# Designing a minibinder against a DjlA N-terminal domain-containing protein

This site asks a binder to cover hydrophobic side chains that lie among charges of both signs. Covering a nonpolar surface is generally favorable, but stripping water from a nearby charge is costly unless a polar partner takes its place. The target is a co-chaperone DjlA N-terminal domain-containing protein from unclassified Deltaproteobacteria, and the sequence may represent just one domain of it.

Target sequence: MPHHTDTQLDFWPVLIKQKETMNAADQRQYLGNLIAIATADAVVLMSENAFLAQVCANIGAPPELLVELLENRGSDIELRPLSRYSTRILCLEDMIELAMIDGDVALDEKKVIFVVAQKSGISKDIVLTLIHEARQRLEAAESPVVE

Starting binder, 71 residues: MTKEEFDKALKIASSFWEIAFEMKKNGASKEDIEKVLKELMKFLKVAFEEATDDQTDQFVELYERRKAELQ

Predicted starting complex, target first:
Amino acid sequence: MPHHTDTQLDFWPVLIKQKETMNAADQRQYLGNLIAIATADAVVLMSENAFLAQVCANIGAPPELLVELLENRGSDIELRPLSRYSTRILCLEDMIELAMIDGDVALDEKKVIFVVAQKSGISKDIVLTLIHEARQRLEAAESPVVE
Amino acid sequence: MTKEEFDKALKIASSFWEIAFEMKKNGASKEDIEKVLKELMKFLKVAFEEATDDQTDQFVELYERRKAELQ
Repeated sequence: MPHHTDTQLDFWPVLIKQKETMNAADQRQYLGNLIAIATADAVVLMSENAFLAQVCANIGAPPELLVELLENRGSDIELRPLSRYSTRILCLEDMIELAMIDGDVALDEKKVIFVVAQKSGISKDIVLTLIHEARQRLEAAESPVVE
Repeated sequence: MTKEEFDKALKIASSFWEIAFEMKKNGASKEDIEKVLKELMKFLKVAFEEATDDQTDQFVELYERRKAELQ
């Protein structure tokens, strides 16, 4: 069974609270941002659908909301900032993890991440740091035996 | 938490960050720096129990900004 280092999970105490208290409007925008990543190229992978379902459950959103948003994914969704800074960071982290499901972040996915960050008032330096940390987690999971 | 408690918590967090920056300047390993940041998060976890949503967001903003600066 894979396990995570304490580094990332220990930063979540406040962010876990945020997921538990997210209102319905923020749940909708949160999932909409993730769907924008999943549809940035034409193909939505089965692993991406599984990730979206897990996030939907984690933020306490009803499963029918995710189904609705996926059925309407060809429509432009107005990108609005989530109401709380902590939730904006959580969403960007989930967006980056979704984008890395089958490798590094593609260019089209990067564009979506930076647009959402800009609208959320989150600096490019913070986004680059979040991406760098996600790459380190990916490298640790794929290449643990390096002397 | 009261304004005085919040300001004190921010000052304590700043001290942790100063330690982490000095460690990086002196060539400390990423693992050793992460231990300092883990202790900061333990402190913040206690503070977050009493923090308002606005205070919590300010802690998260500071944390993410300082982490980016440490890179």

Every structure and binding outcome here is a computer prediction, and none comes from an experiment.

The starting binder meets the target mainly through its third helix, with additional contacts from helix 2. Each candidate is made from the best design so far, called the template, and is compared with it.

## 1. L37I, D57Q, A68S and Q71Y

Together, L37I, D57Q, A68S and Q71Y come out far behind in the prediction, with no reliable placement on the target. In the template, binder D57 on helix 3 forms a salt bridge with target R84, rests against Y85, and hydrogen bonds to both the backbone and side chain of S86. Glutamine lacks the charge for that bridge. Binder A68 touches target D125 and I126, binder Q71 touches target T129, and binder L37 has no consistent partner. No single change can be blamed.

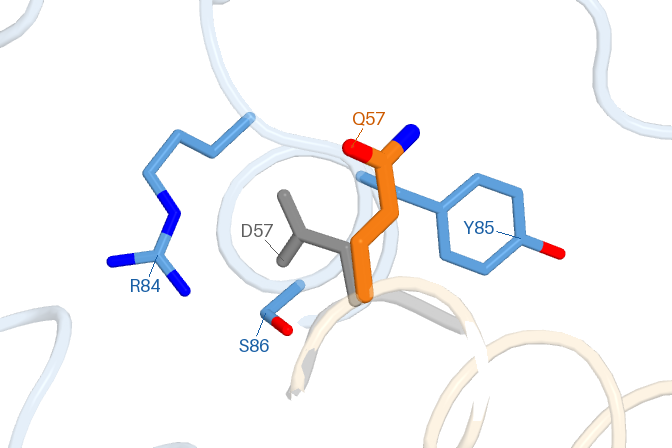
D57Q laid onto the template's pose near target R84, Y85 and S86, with the old side chain gray, the new one orange and target residues blue. Throughout, dashed lines are the polar contacts of just the one model drawn; the description keeps to bonds found in a majority of the models.

## 2. K67D

K67D makes the binder far less likely to bind, by the model. The lysine, late in helix 3, lies against target T129 and pairs with target E133. The new complex is uncertain, but aspartate would plausibly turn that attraction into repulsion.

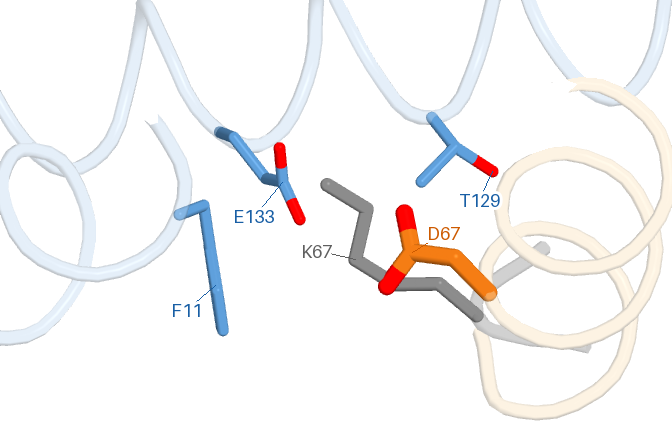
K67D overlaid on the template's pose, with target F11, T129 and E133.

## 3. E64K

With E64K, the candidate falls far behind in the prediction. Binder E64, on helix 3, rests on target I89 and I126, close to the like charge of target E93. A positive side chain looks complementary, yet lysine yields no dependable binding arrangement. The template's contacts do not explain the loss.

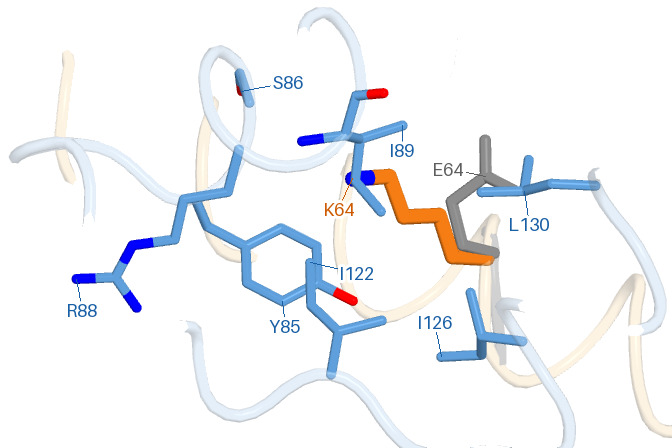
E64K overlaid on the template's pose, near target Y85, R88, I89, I126 and L130.

## 4. K30Y, K38E, E49D and E64Q

The combination of K30Y, K38E, E49D and E64Q is much less likely to bind, by the model, which cannot place it reliably. On binder helix 2, K30 only grazes target H132 and Q136, while binder K38 and E49 have no regular partners. E64Q removes the like charge beside target E93, but any benefit is invisible in this group, and the cause of the loss is unresolved.

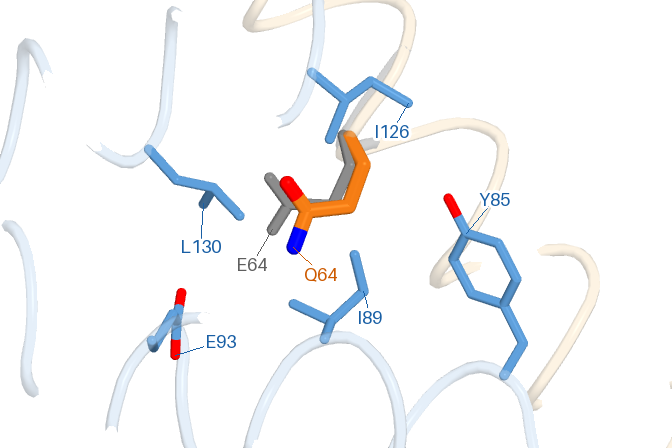
E64Q overlaid on the template's pose, among target Y85, I89, E93, I126 and L130.

## 5. D57H

D57H lands far behind in the prediction and has no well-defined position on the target. Histidine is bulkier than aspartate and mostly neutral, so it probably cannot both pair with target R84 and preserve the hydrogen bonds to target S86. This single change shows that binder position 57 is sensitive in itself.

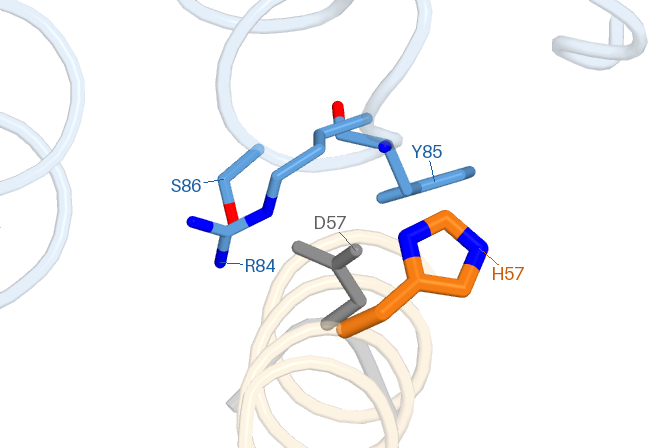
D57H overlaid on the template's pose, beside target R84, Y85 and S86.

## 6. R65F

R65F leaves the binder less likely to bind, by the model, and its placement is uncertain. This helix 3 arginine only brushes target I126, too little to explain the result. Phenylalanine may be unfavorable at a position with little target surface to cover it.

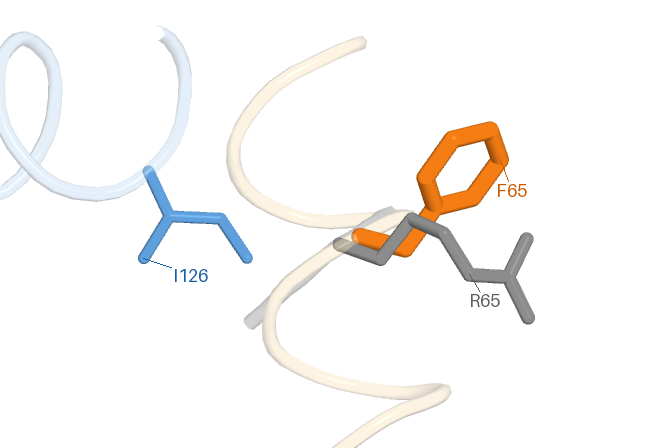
R65F overlaid on the template's pose, near target I126.

## 7. M41G, D57P, V60Y and E64K

The candidate carrying M41G, D57P, V60Y and E64K comes out far behind in the prediction, without a trustworthy complex. Glycine removes the binder side chain that touches target F11. Proline gives up the polar links to target R84 and S86 and may distort helix 3, while tyrosine adds bulk where valine meets target Y85 and S86. E64K has already lost alone, so several causes are plausible.

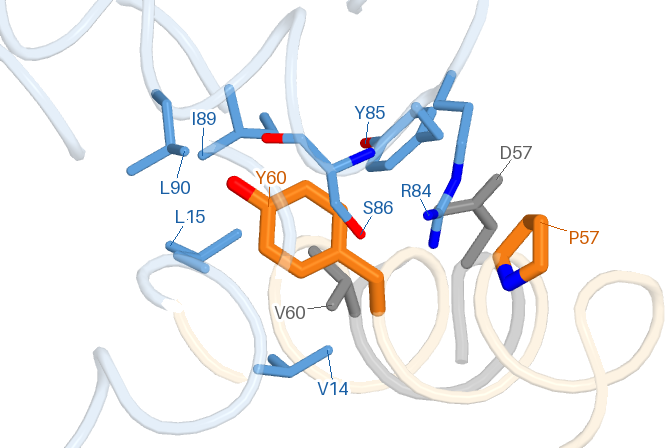
V60Y and D57P overlaid on the template's pose, near target V14, L15, R84, Y85, S86 and I89.

## 8. F48L

F48L comes out ahead in the prediction and is carried forward in a new template. The phenylalanine on helix 2 rests against target V14, whereas leucine meets target W12. A smaller, more flexible hydrophobic side chain may settle more easily against this nonpolar stretch.

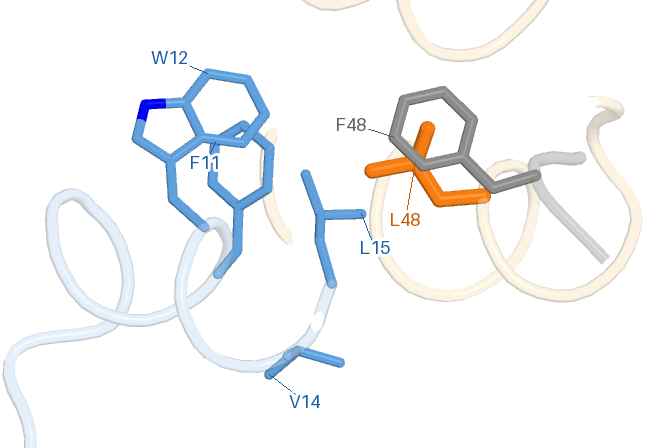
F48L beside target F11, W12, V14 and L15.

## 9. D53N

D53N is about as likely to bind as the template, by the model, and is not kept. Asparagine, early in helix 3, preserves the backbone hydrogen bond and packing with target R84 but loses the salt bridge. The charge here seems dispensable, perhaps because binder D57 also pairs with that arginine.

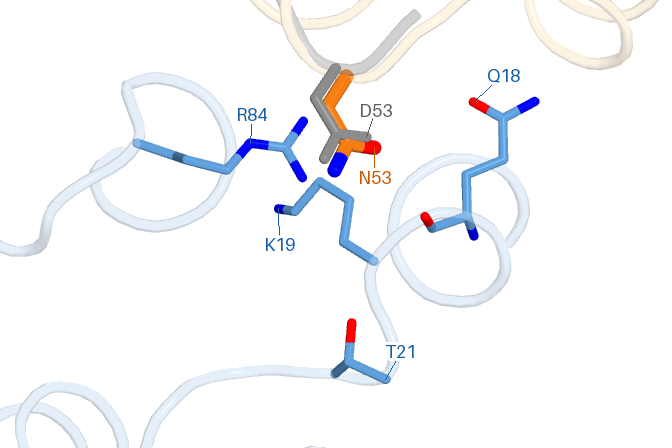
D53N with target Q18, K19, T21 and R84.

## 10. E61K

E61K drops the design far behind in the prediction and leaves its docking uncertain. The glutamate lies against target Y85, one helical turn from binder D57. That contact alone does not explain the loss, although a positive charge might disturb the neighboring interactions with target R84.

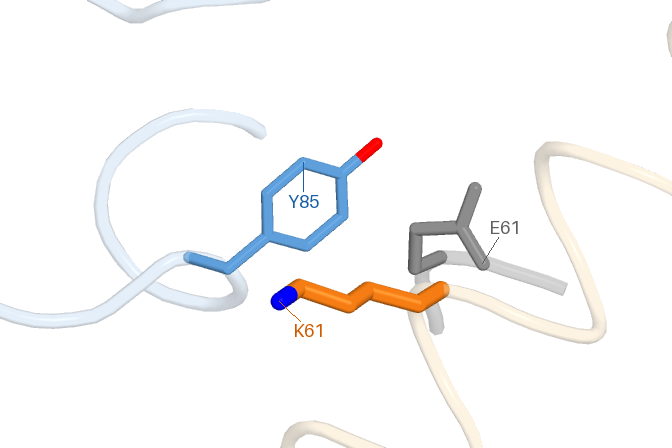
E61K next to target Y85.

## 11. E49L

After E49L, binding is far less likely, by the model, and no convincing complex emerges. Binder E49 on helix 2 has no lasting contact with the target, so the interface offers no explanation. An indirect effect on the binder's fold or surface is possible.

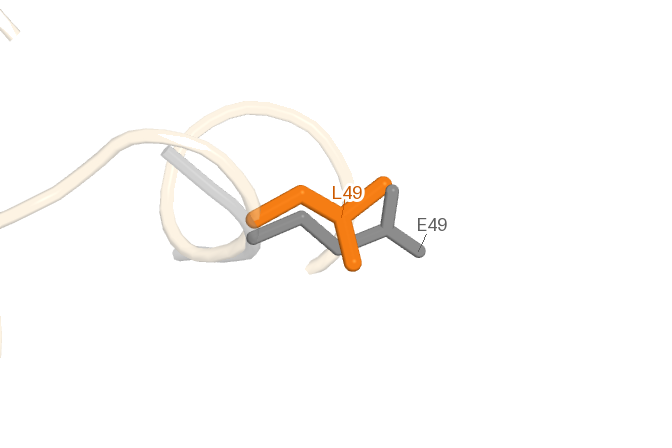
E49L overlaid on the template's pose, with no target residue close enough to draw.

## 12. V60Y

V60Y finishes far behind in the prediction. The valine, midway along helix 3, fits against target W12, Y85 and S86 in the current template. The candidate cannot be placed with confidence, and a reasonable inference is that tyrosine's ring is too large for this space.

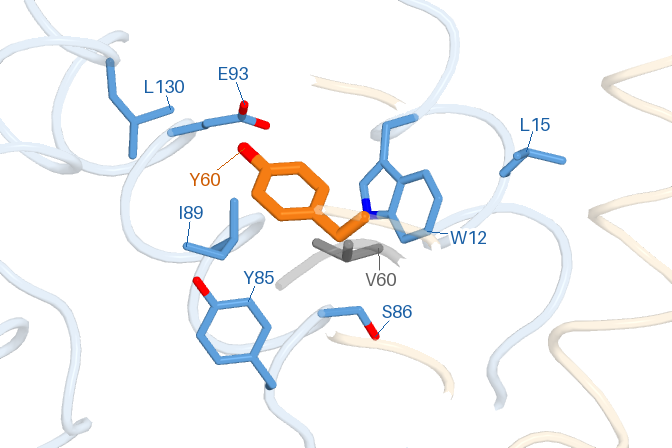
V60Y among target W12, L15, Y85, S86 and I89.

## 13. E64R

E64R comes out far ahead in the prediction, and this candidate becomes the template. Arginine keeps the packing against target I89 and I126, extends it to L130, and forms salt bridges with target E93 and E133. A likely repulsion thus becomes an attraction. Meanwhile, binder K67 stops packing against target T129 and E133, though its salt bridge remains.

Charge alone cannot be the reason, since lysine loses heavily in candidate 3. Arginine's longer reach and broad guanidinium group may let it engage both acids while covering the hydrophobic residues. The comparison is imperfect, because the lysine candidate lacks F48L.

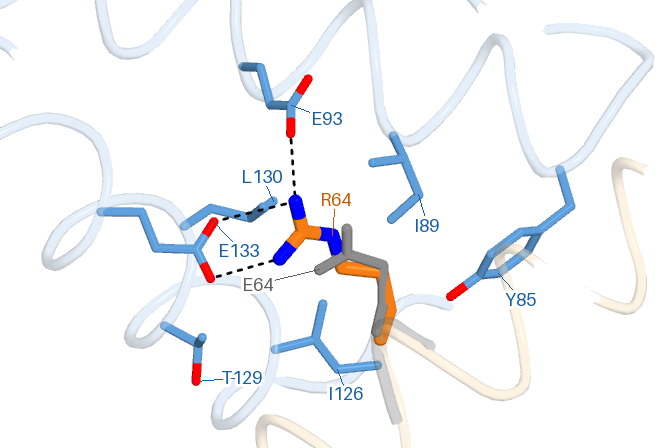
E64R with target I89, E93, I126, L130 and E133.

## 14. D57W

D57W makes binding far less likely, by the model, with no reliable arrangement of the two chains. Tryptophan is large and has no carboxylate to offer target R84 or S86. Even with binder R64 in place, the interface appears to depend on this small acid.

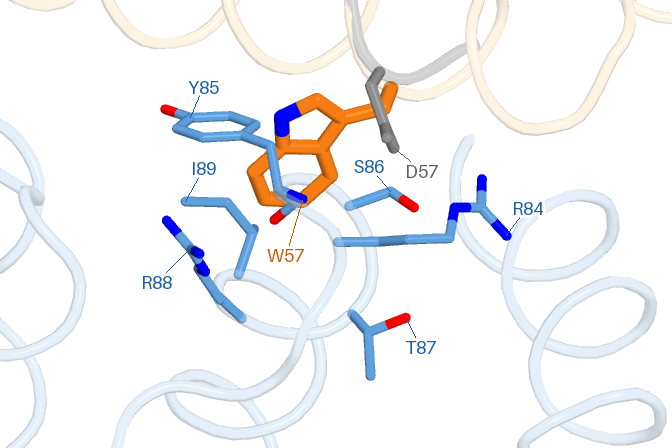
D57W overlaid on the template's pose, near target R84, Y85, S86 and I89.

## 15. Q71N

Q71N comes out roughly level in the prediction, so the template stays. Both amides merely skim target T129 from the binder's C-terminus, which probably explains why shortening the side chain matters little.

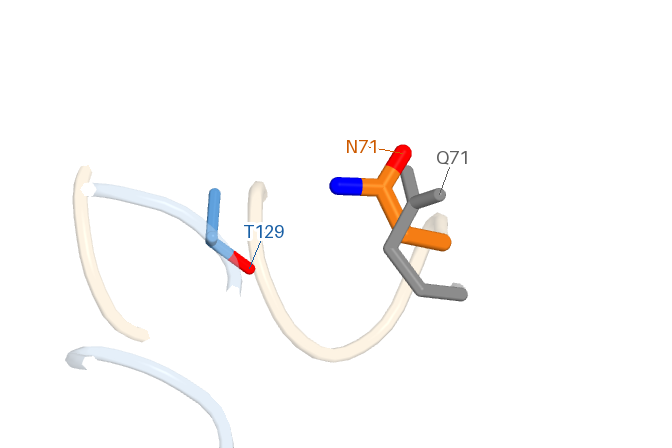
Q71N near target T129.

## 16. E34D, M41R, K67L and Q71N

With E34D, M41R, K67L and Q71N, the binder is more likely to bind, by the model, and all four changes enter the template. Binder M41 on helix 2 by now lies against target T7. Arginine keeps that contact and adds a hydrogen bond to the backbone of target D6, a plausible source of the gain that no candidate isolates. Binder position 34 still has no consistent partner, and position 71 remains marginal.

K67L trades the salt bridge with target E133 for a glancing contact. That bridge appears expendable here, perhaps because binder R64 now engages the same acid. Unlike the aspartate of candidate 2, leucine brings no repelling charge.

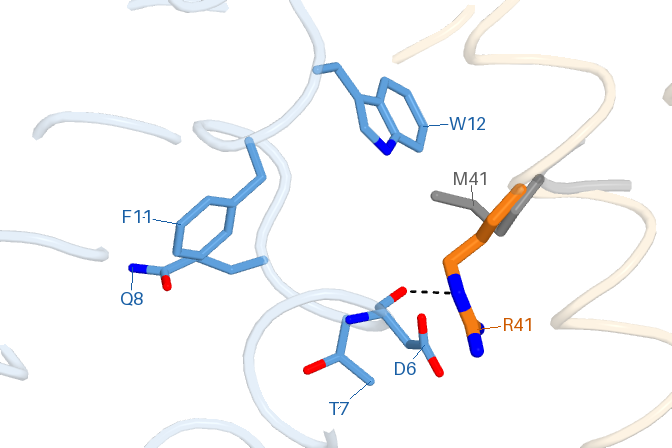
M41R beside target D6, T7, Q8, F11 and W12.

## 17. E61D

E61D falls behind in the prediction and is not adopted. Aspartate retains both the charge and the contact with target Y85, so the contacts give no clear reason. Taken with E61K, this suggests that glutamate's length and charge may both matter.

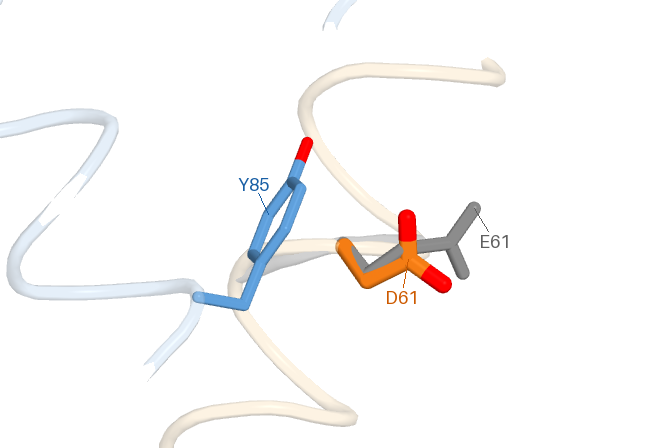
E61D next to target Y85.

## The best design and what the target wants

The best design is candidate 16, which carries E34D, M41R, F48L, E64R, K67L and Q71N. It comes out far ahead of the starting binder in the prediction, with a confidently modelled interface.

Final sequence: MTKEEFDKALKIASSFWEIAFEMKKNGASKEDIDKVLKELRKFLKVALEEATDDQTDQFVELYRRRLAELN

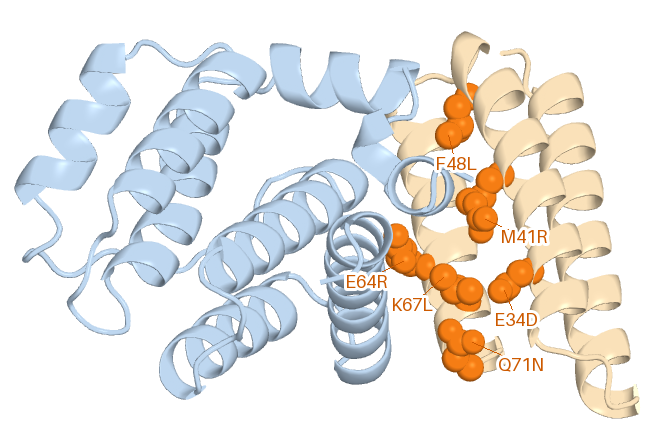
The final complex, with the target pale blue, the binder pale orange and side chains that differ from the start as orange spheres.

The predictions favor a helix with two oppositely charged anchors. Binder D57 supplies a small acid for target R84 and S86, supported by a salt bridge from binder D54 to the same arginine. Binder R64 pairs with target E93 and E133 while covering I89, I126 and L130. Between the anchors, compact binder V60 fits against target L15, Y85, S86 and I89, and glutamate is the best residue tried at binder position 61.

On helix 2, the predictions prefer leucine to phenylalanine at binder position 48, which ends up against target V14. Binder K38 and R41 offer polar contacts to target D6, although their individual value is untested. There appears to be some freedom at binder positions 53 and 71, and at 67 alongside the other final changes.

The changes to avoid, by the model, are replacing binder D57, putting a large ring at 60 or 65, shortening E61 or reversing its charge, and placing an acid at 67. Lysine should not be assumed to substitute for arginine at 64, and the predicted loss with E49L warns that a residue without target contacts is not always free to change.